Reading a nanobody interface on an acyl-CoA thioesterase, one mutation at a time

The target is an acyl-CoA thioesterase from Aliikangiella, and the sequence used may be a single domain of it. Enzymes of this family split the thioester bond of acyl-CoA, releasing coenzyme A and a fatty acid.

Target sequence: MDAFNHINNTVYFRYFENARIEYFERTNINALMQKTKIGPILGETECKYLAPLTYPDKITVGAKVTEIKEKRFSQHYEVFSHKMNKVVAKGRGEIVYFNYADAQTCRIPDEILAAIDRLENQVAGER

The site is mostly a surface of β-strands. One strand supplies Ile41, Leu42, Gly43, Glu44 and Thr45; others supply Arg72, Glu94, Val96, Phe98, Ala103 and Thr105. Lys71 and Tyr100 lie in loops. The surface is therefore mixed: greasy around Ile41, Val96 and Phe98, charged around Glu44, Arg72 and Glu94, and edged with backbone groups that can form hydrogen bonds.

The binder is a nanobody, a single antibody domain that reaches its target mainly through three loops, CDR1, CDR2 and CDR3. Its residues are numbered sequentially along the chain.

Starting binder sequence: QVQLQESGGGLVQAGGSLRLSCAASGNISSIDIMGWYRQAPGKEREFVAAISRSGSTLYADSVKGRFTISRDNAKNTVYLQMNSLKPEDTAVYYCASLDDDYWGQGTQVTVSS

The two are predicted to dock like this:
């Protein structure tokens, strides 16, 4: 936290991380990782800062999958400030699938692809 | 499409340190996960460490606490700091792009007792 009510810019990556972890829970990525040792490793990330946050504020962080490839998928993140009533940051994360037992990248498991598809359709209906 | 160039290998006494470098060039926009593997004479190639573009790291158990992988994304270069070296660390060390299975030529590390 830098001087006097402004949130340090690095906190936006923590917000993205929290949204990513929740996404992984809802798609059973973490459960499958524990069972099989096949799971994600975070590749490239980006953040575009649109406006600074100030305390107090209520924020909402959204995550969605925007592109799926054989061994990776991309997520888009947004941080919405309820005090300012607008999106204050946008981000992107590249999720690379990895077999931790073999120490190699691998295909995204079909059950994870199905779970992502189900969650994305459910989330679209809820918005 | 990606070229990987290792450097920094050599001969060192047990307990010593070396720093390996791997410079990537060519079509590097797609390489998120870089790593190091090693192969000792008569043994299979084994994983040492990996690092993503975001800085997430993974280490083999045999090197945890002694080796540190890092990267400089502006220079497209990955480093392996090897401390407390043991004779068992003697091997050819290969840099790899784990995204697309690209490999460097290898650099020899020899740890004398």

In the starting model, Asp32 in CDR1 formed a salt bridge with the target's Arg72 but also sat close to Glu44, which carries the same charge. Ile33 lay against Ile41 and Val96. In CDR2, Ser52 and Ser54 bonded to the target's backbone, and Leu58 covered Phe98 and Tyr100. In CDR3, Leu98 met Phe98 and Asp99 paired with Arg72. The framework residues Tyr37 and Phe47 both reached Ala103.

All structures and effects described here were computed, the effects by comparing how well a prediction model rated each interface; nothing was measured. Each trial changed the reference, meaning the best-rated design at that point, and a mutation was kept only if it improved on it.

The first trial was L58Y, in CDR2. It was expected to hurt, so the reference kept Leu58. That leucine rested on the target's Phe98 and Tyr100, whereas the model could not place Tyr58 reliably, so its contacts cannot account for the result. One plausible reason is size: tyrosine is bulkier than leucine and adds a polar hydroxyl to a largely greasy patch.

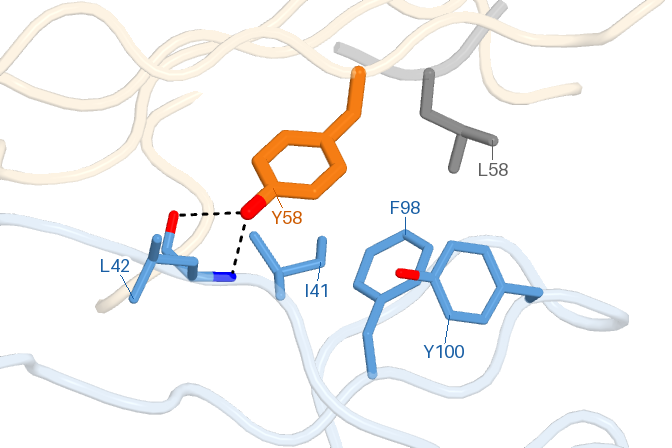
L58Y in CDR2 beside the target's Ile41, Leu42, Phe98 and Tyr100, with the old side chain gray, the new one orange and the target's residues blue. Throughout, dashed lines are the polar contacts of just the one model drawn; the text counts only contacts that most of the models share.

The second trial was S54M, also in CDR2. This mutation, too, was expected to hurt, and Ser54 stayed. The serine's side chain hydrogen-bonded to the backbone of Leu42 and Gly43, and its own backbone bonded to that of Gly43. No dependable position was predicted for Met54. Methionine is much longer than serine and cannot replace its hydroxyl, so crowding is a likely cause, though not one the model shows.

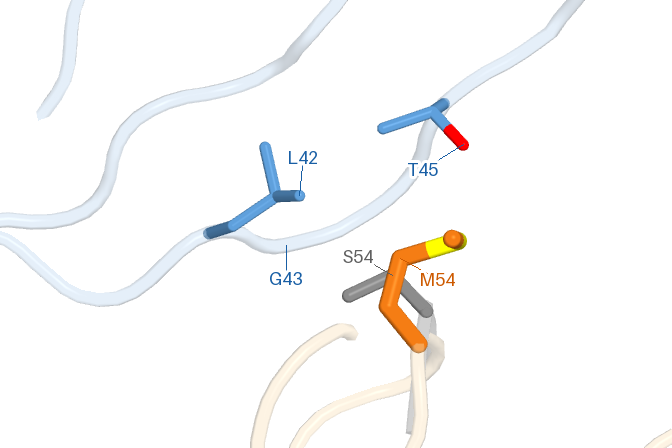
S54M in CDR2 beside the target's Leu42, Gly43 and Thr45.

The next trial, S52W, put the largest natural side chain in place of a small one in CDR2. The prediction was again unfavorable, and the reference did not change. Ser52 had hydrogen-bonded through its side chain to the backbone of Leu42. The model gave no trustworthy placement for Trp52, so what replaced that bond is unknown; the sheer bulk of tryptophan may have been the problem.

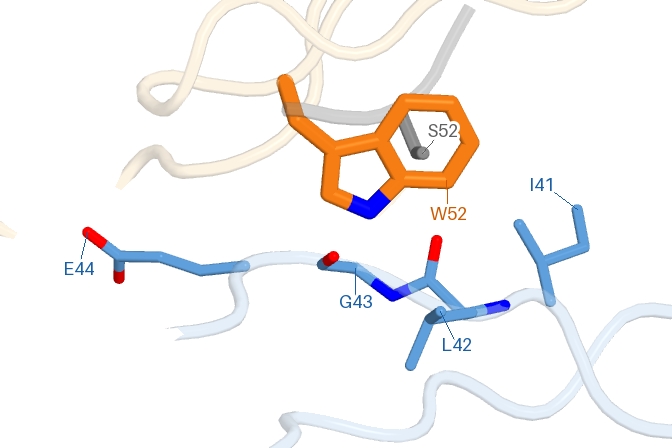
S52W in CDR2 beside the target's Ile41, Leu42, Gly43 and Glu44.

The fourth trial returned to position 58 with L58I. It was expected to help, and Ile58 entered the reference. The old leucine touched Phe98 and Tyr100; the isoleucine kept both and added Ile41. The two side chains are equally greasy and have the same number of atoms, so the gain probably reflects shape, with the branched isoleucine covering slightly more of the patch.

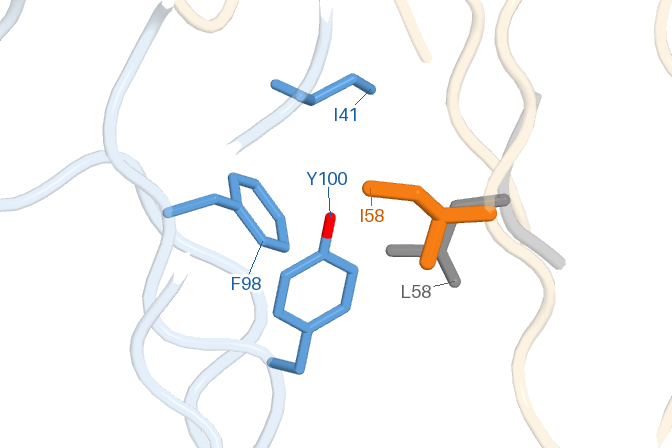
L58I in CDR2 beside the target's Ile41, Phe98 and Tyr100.

The fifth trial was D32Y, in CDR1. This mutation was expected to help and was carried forward. It cost two salt bridges to Arg72, one from Asp32 itself and one from Asp99. In return, Tyr32 spread over Gly43, Glu44, Arg72, Glu94 and Val96, and nearby Arg53 gained a salt bridge with Glu44. A likely reason is that a broad side chain suits this mixed surface better than a small acid placed near the target's own acids.

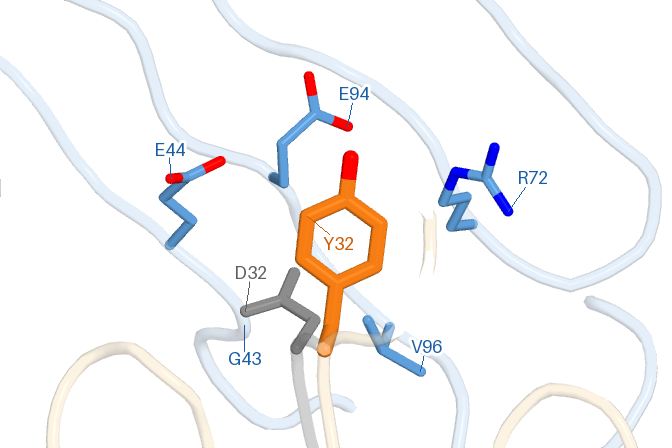
D32Y in CDR1 beside the target's Gly43, Glu44, Arg72, Glu94 and Val96.

The sixth trial, Y32A, cut that same side chain down to a single methyl group. It was expected to hurt badly, and Tyr32 remained. Ala32 touched only Gly43, giving up Glu44, Arg72, Glu94 and Val96. The salt bridge between Asp99 and Arg72 came back, yet evidently did not compensate. Removing the acid is therefore not enough by itself; the position seems to need a side chain with some reach.

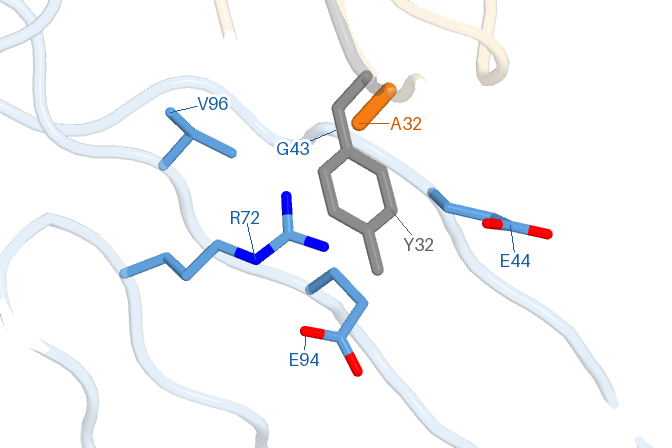
Y32A in CDR1 beside the target's Gly43, Glu44, Arg72, Glu94 and Val96.

The seventh trial was S30R, elsewhere in CDR1. It was expected to make little difference, and Ser30 was retained. The serine had no lasting contact with the target. The arginine came near Arg72, which carries the same positive charge, so there was no obvious attraction to gain; any repulsion appears to have been too weak to matter.

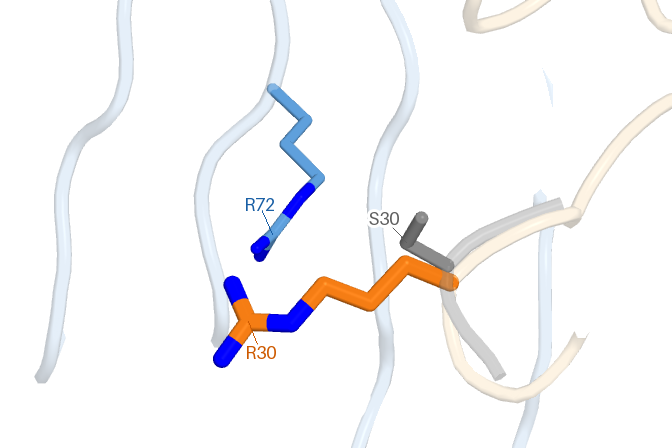
S30R in CDR1 beside the target's Arg72.

The eighth trial was S54G. The expected effect was strongly harmful, and the serine stayed. By now Ser54 lay against both Leu42 and Glu44, with a side-chain hydrogen bond to the backbone of Leu42 and a backbone-to-backbone bond with Gly43. Gly54 kept only the last of these. Glycine has no side chain to fill the space, and its added flexibility may also have loosened the loop.

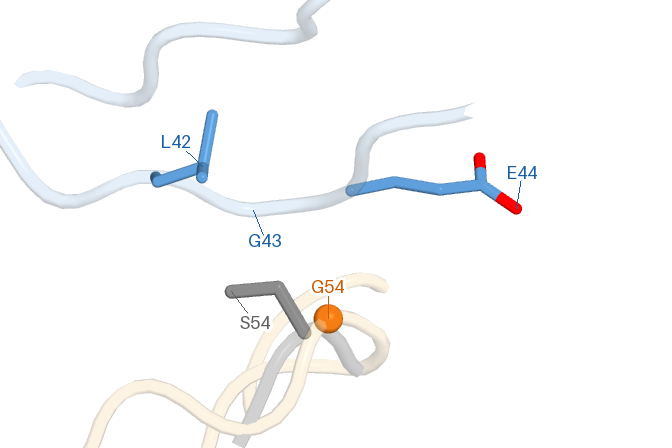
S54G in CDR2 beside the target's Leu42, Gly43 and Glu44.

At the same position, the ninth trial was S54T. Here the model predicted no real change, so the reference stood. Thr54 kept the side-chain hydrogen bond to the backbone of Leu42 and the contacts with Leu42 and Glu44. It added Thr45 but lost the backbone bond with Gly43. Threonine is serine with one extra methyl group, and the small gain and the loss may have cancelled.

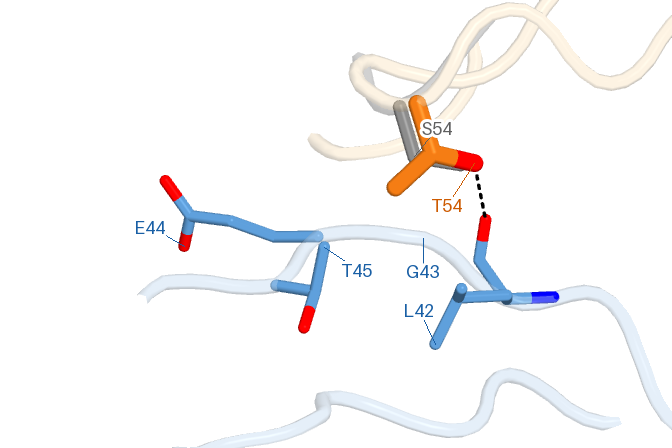
S54T in CDR2 beside the target's Leu42, Gly43, Glu44 and Thr45.

The tenth trial was I58P. It was expected to hurt badly, and Ile58 was kept. The isoleucine had covered Ile41, Phe98 and Tyr100, while the proline made only a marginal contact with Tyr100. Proline is smaller and rigid, and it probably could not fill the greasy patch that isoleucine covered.

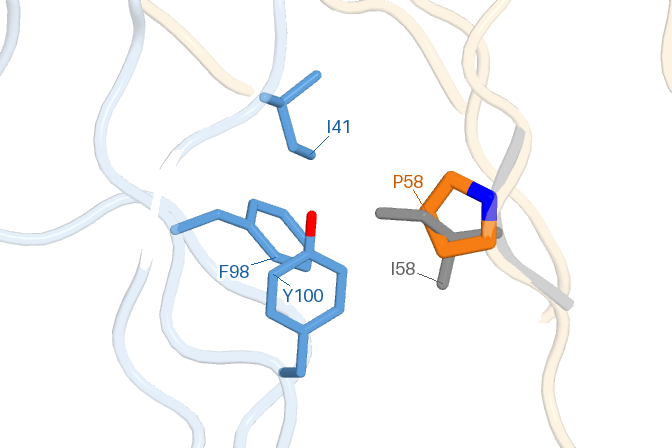
I58P in CDR2 beside the target's Ile41, Phe98 and Tyr100.

The eleventh trial was S54N. Its predicted effect was negligible, and the serine was not replaced. Asn54 still rested on Leu42 and Glu44 and kept the backbone bond with Gly43. It gave up the hydrogen bond to the backbone of Leu42 but made two new ones to Thr45, one to its backbone and one to its side chain. Exchanging some polar contacts for others seems to have brought no net benefit.

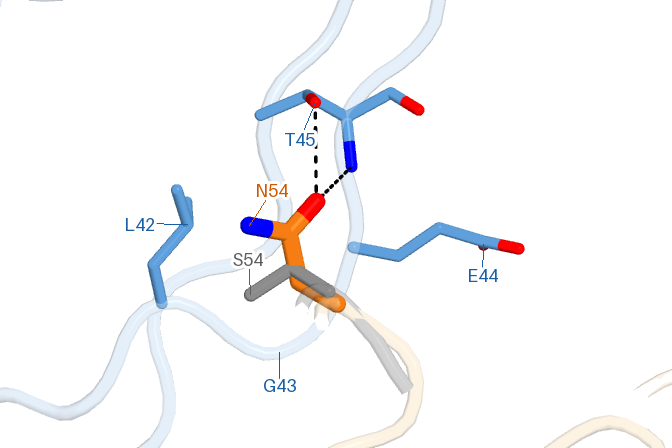
S54N in CDR2 beside the target's Leu42, Gly43, Glu44 and Thr45.

The twelfth trial was S54A. It was expected to help, and Ala54 joined the reference. The side-chain hydrogen bond to the backbone of Leu42 disappeared, while the contacts with Leu42 and Glu44 and the backbone bond with Gly43 all survived. The hydroxyl was apparently not worth keeping, perhaps because a polar group pays a price for leaving water. Set beside glycine at this position, the result suggests that the single methyl group matters.

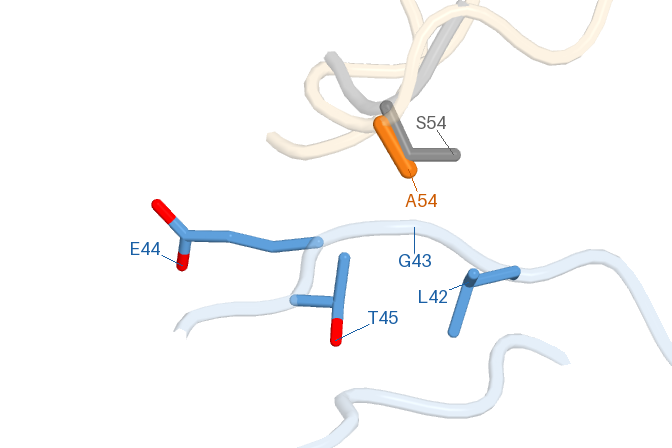
S54A in CDR2 beside the target's Leu42, Gly43, Glu44 and Thr45.

The thirteenth trial was S30N, in CDR1. The model rated it about level with the reference, which was left as it was. Both Ser30 and Asn30 made only a fleeting contact with Arg72. Swapping one uncharged polar side chain for another at the fringe of the interface gave little reason for a change.

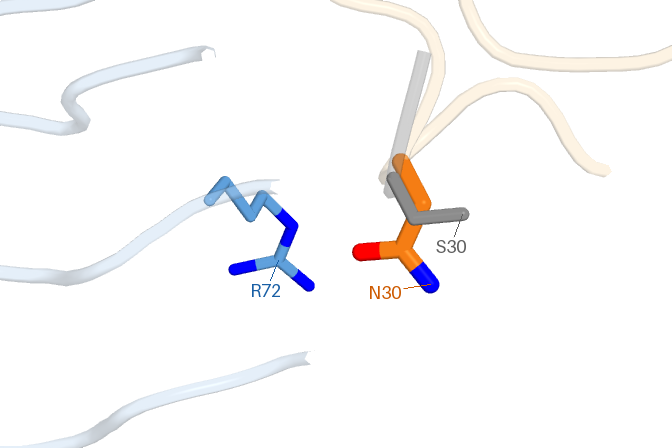
S30N in CDR1 beside the target's Arg72.

The fourteenth trial was Y32W. It was expected to hurt, so Tyr32 stayed in place. The contacts do not explain this: Trp32 touched the same five residues, Gly43, Glu44, Arg72, Glu94 and Val96, and even added a hydrogen bond to Glu44. Tryptophan's greater bulk may carry a strain that a list of contacts does not reveal, but that is only a guess.

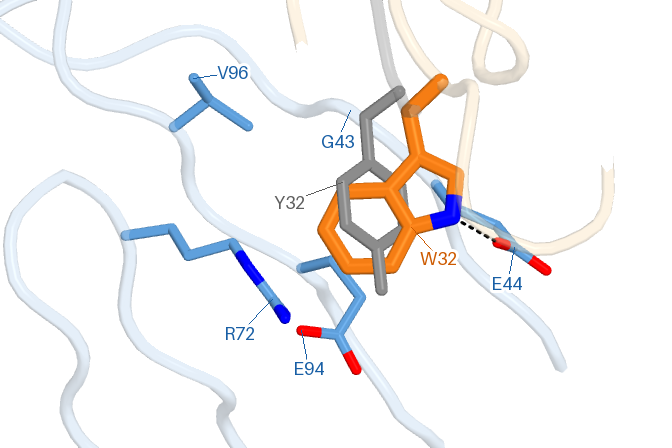
Y32W in CDR1 beside the target's Gly43, Glu44, Arg72, Glu94 and Val96.

The fifteenth trial was S52H, in CDR2. A large loss was predicted, and Ser52 was retained. The serine touched Gly43 and hydrogen-bonded through its side chain to the backbone of Leu42. His52 could not be positioned with any certainty, so its contacts offer no explanation. As with tryptophan here, a ring much larger than serine may simply not fit.

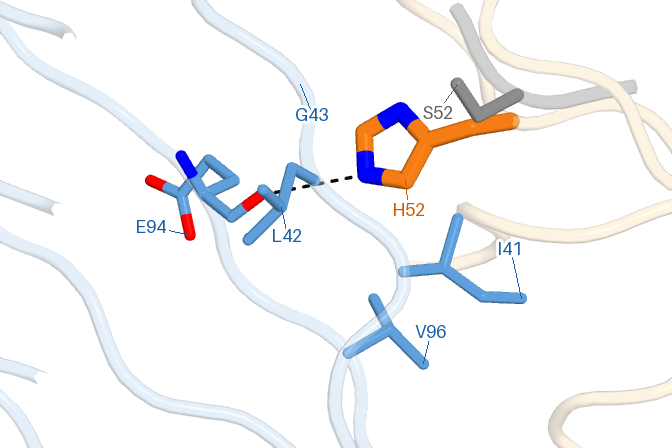
S52H in CDR2 beside the target's Ile41, Leu42, Gly43, Glu94 and Val96.

The sixteenth trial repeated S30R, now with Ala54 in the background. Once more it was expected to change little, and it was not adopted. Ser30 had only a slight contact with Arg72, and Arg30 again approached that like-charged residue without a favorable partner. The change at position 54 did not alter the verdict.

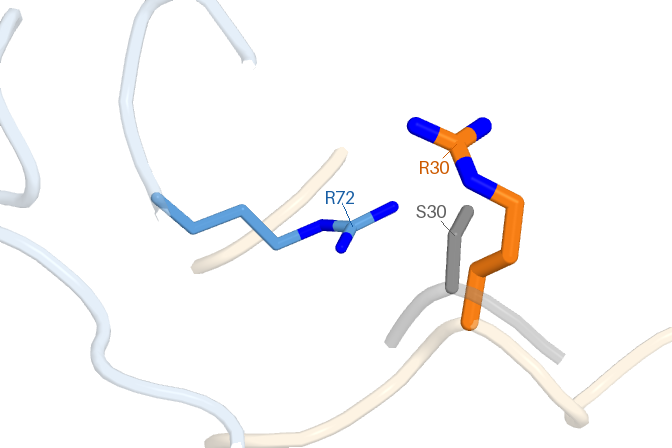
S30R in CDR1, with Ala54 in the background, beside the target's Arg72.

The seventeenth trial was Y32L. It was expected to be roughly neutral, and the tyrosine was kept. Leu32 held on to Gly43, Glu44, Arg72 and Glu94 but lost Val96. Elsewhere, Ser56 gained a side-chain hydrogen bond to the backbone of Leu42, and Asp99 regained its salt bridge with Arg72. These gains may have offset the loss. An aromatic ring therefore does not seem essential here, provided the side chain is large enough.

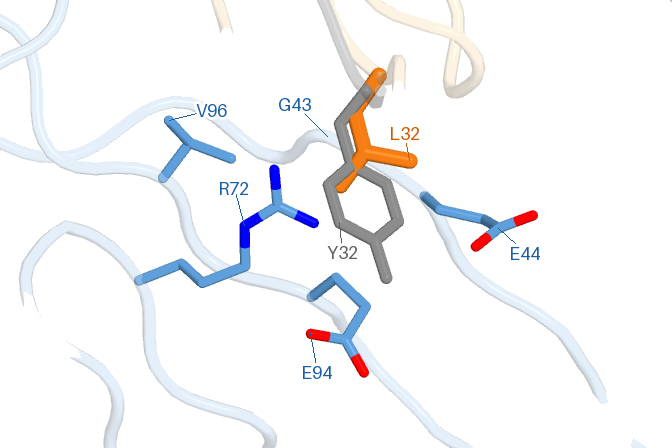
Y32L in CDR1 beside the target's Gly43, Glu44, Arg72, Glu94 and Val96.

The eighteenth trial was S52T. No meaningful change was expected, and the serine remained. Thr52 preserved the side-chain hydrogen bond to the backbone of Leu42 and the contact with Gly43, and it also touched Ile41 and Leu42. Threonine's extra methyl group was evidently tolerated, but the added contacts did not translate into a predicted gain.

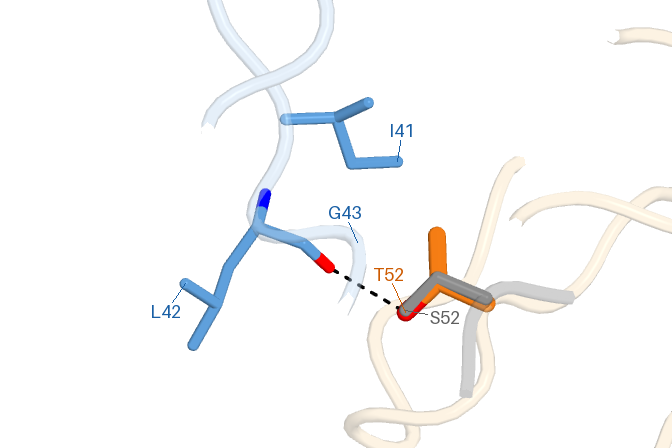
S52T in CDR2 beside the target's Ile41, Leu42 and Gly43.

The nineteenth trial was S30G. It was expected to have almost no effect, and the reference was unchanged. The slight contact between Ser30 and Arg72 vanished without a noticeable penalty, which fits a position that contributes little.

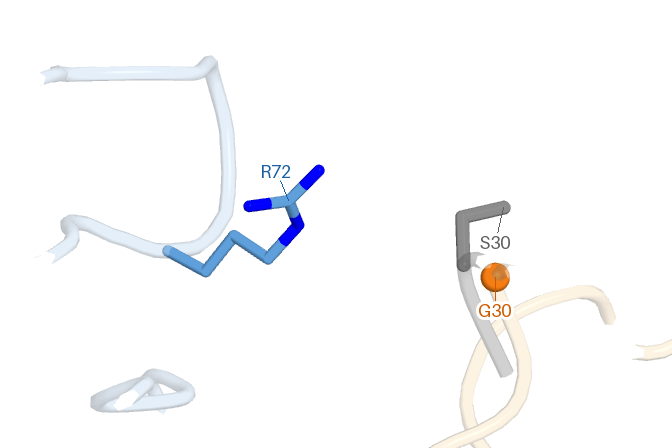
S30G in CDR1 beside the target's Arg72.

That was the last trial. The best design carries D32Y, S54A and L58I, and together they were expected to help greatly compared with the starting binder.

Final binder sequence: QVQLQESGGGLVQAGGSLRLSCAASGNISSIYIMGWYRQAPGKEREFVAAISRAGSTIYADSVKGRFTISRDNAKNTVYLQMNSLKPEDTAVYYCASLDDDYWGQGTQVTVSS

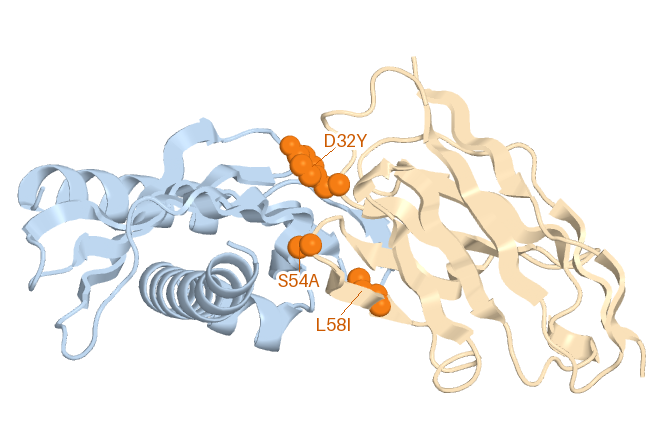
The whole final complex, with the target pale blue, the binder pale orange, and the side chains at positions 32, 54 and 58 that differ from the start shown as orange spheres.

What the predictions favor for this target is a binder that follows the contours of the strand surface closely. At position 32, they favor a side chain broad enough to span Gly43, Glu44, Arg72 and Glu94. Tyrosine did this and leucine was about as good, while alanine was too small and tryptophan was worse for reasons the contacts leave open. The original aspartate had its salt bridge, yet was rated below tyrosine.

At position 54, beside Leu42 and Glu44, they favor something very small but not absent. Alanine was rated best; serine, threonine and asparagine were close to one another; glycine was much worse. Methionine also did poorly, though it was tried before the mutations at 32 and 58 were in place. Extra hydrogen bonds here did not bring a predicted gain.

At position 58, they favor a compact, branched, greasy side chain over Ile41, Phe98 and Tyr100. Isoleucine was preferred to leucine, while tyrosine and proline are best avoided. Position 52 suits a small side chain with a hydroxyl, serine or threonine, that can bond to the backbone of Leu42; the large rings of tryptophan and histidine were unfavorable. Position 30 hardly matters, and a positive charge there finds only Arg72.

Other contacts in the final model were never tested by mutation, so their importance is inferred from the structure alone. Ile33 lies against Ile41 and Val96, Arg53 pairs with Glu44, and Leu98 covers Phe98 while its backbone bonds to Thr105. Tyr37 and Phe47 meet Ala103. Keeping these while refining their neighbors is a reasonable starting point, and whether the resulting protein binds remains a question for experiment.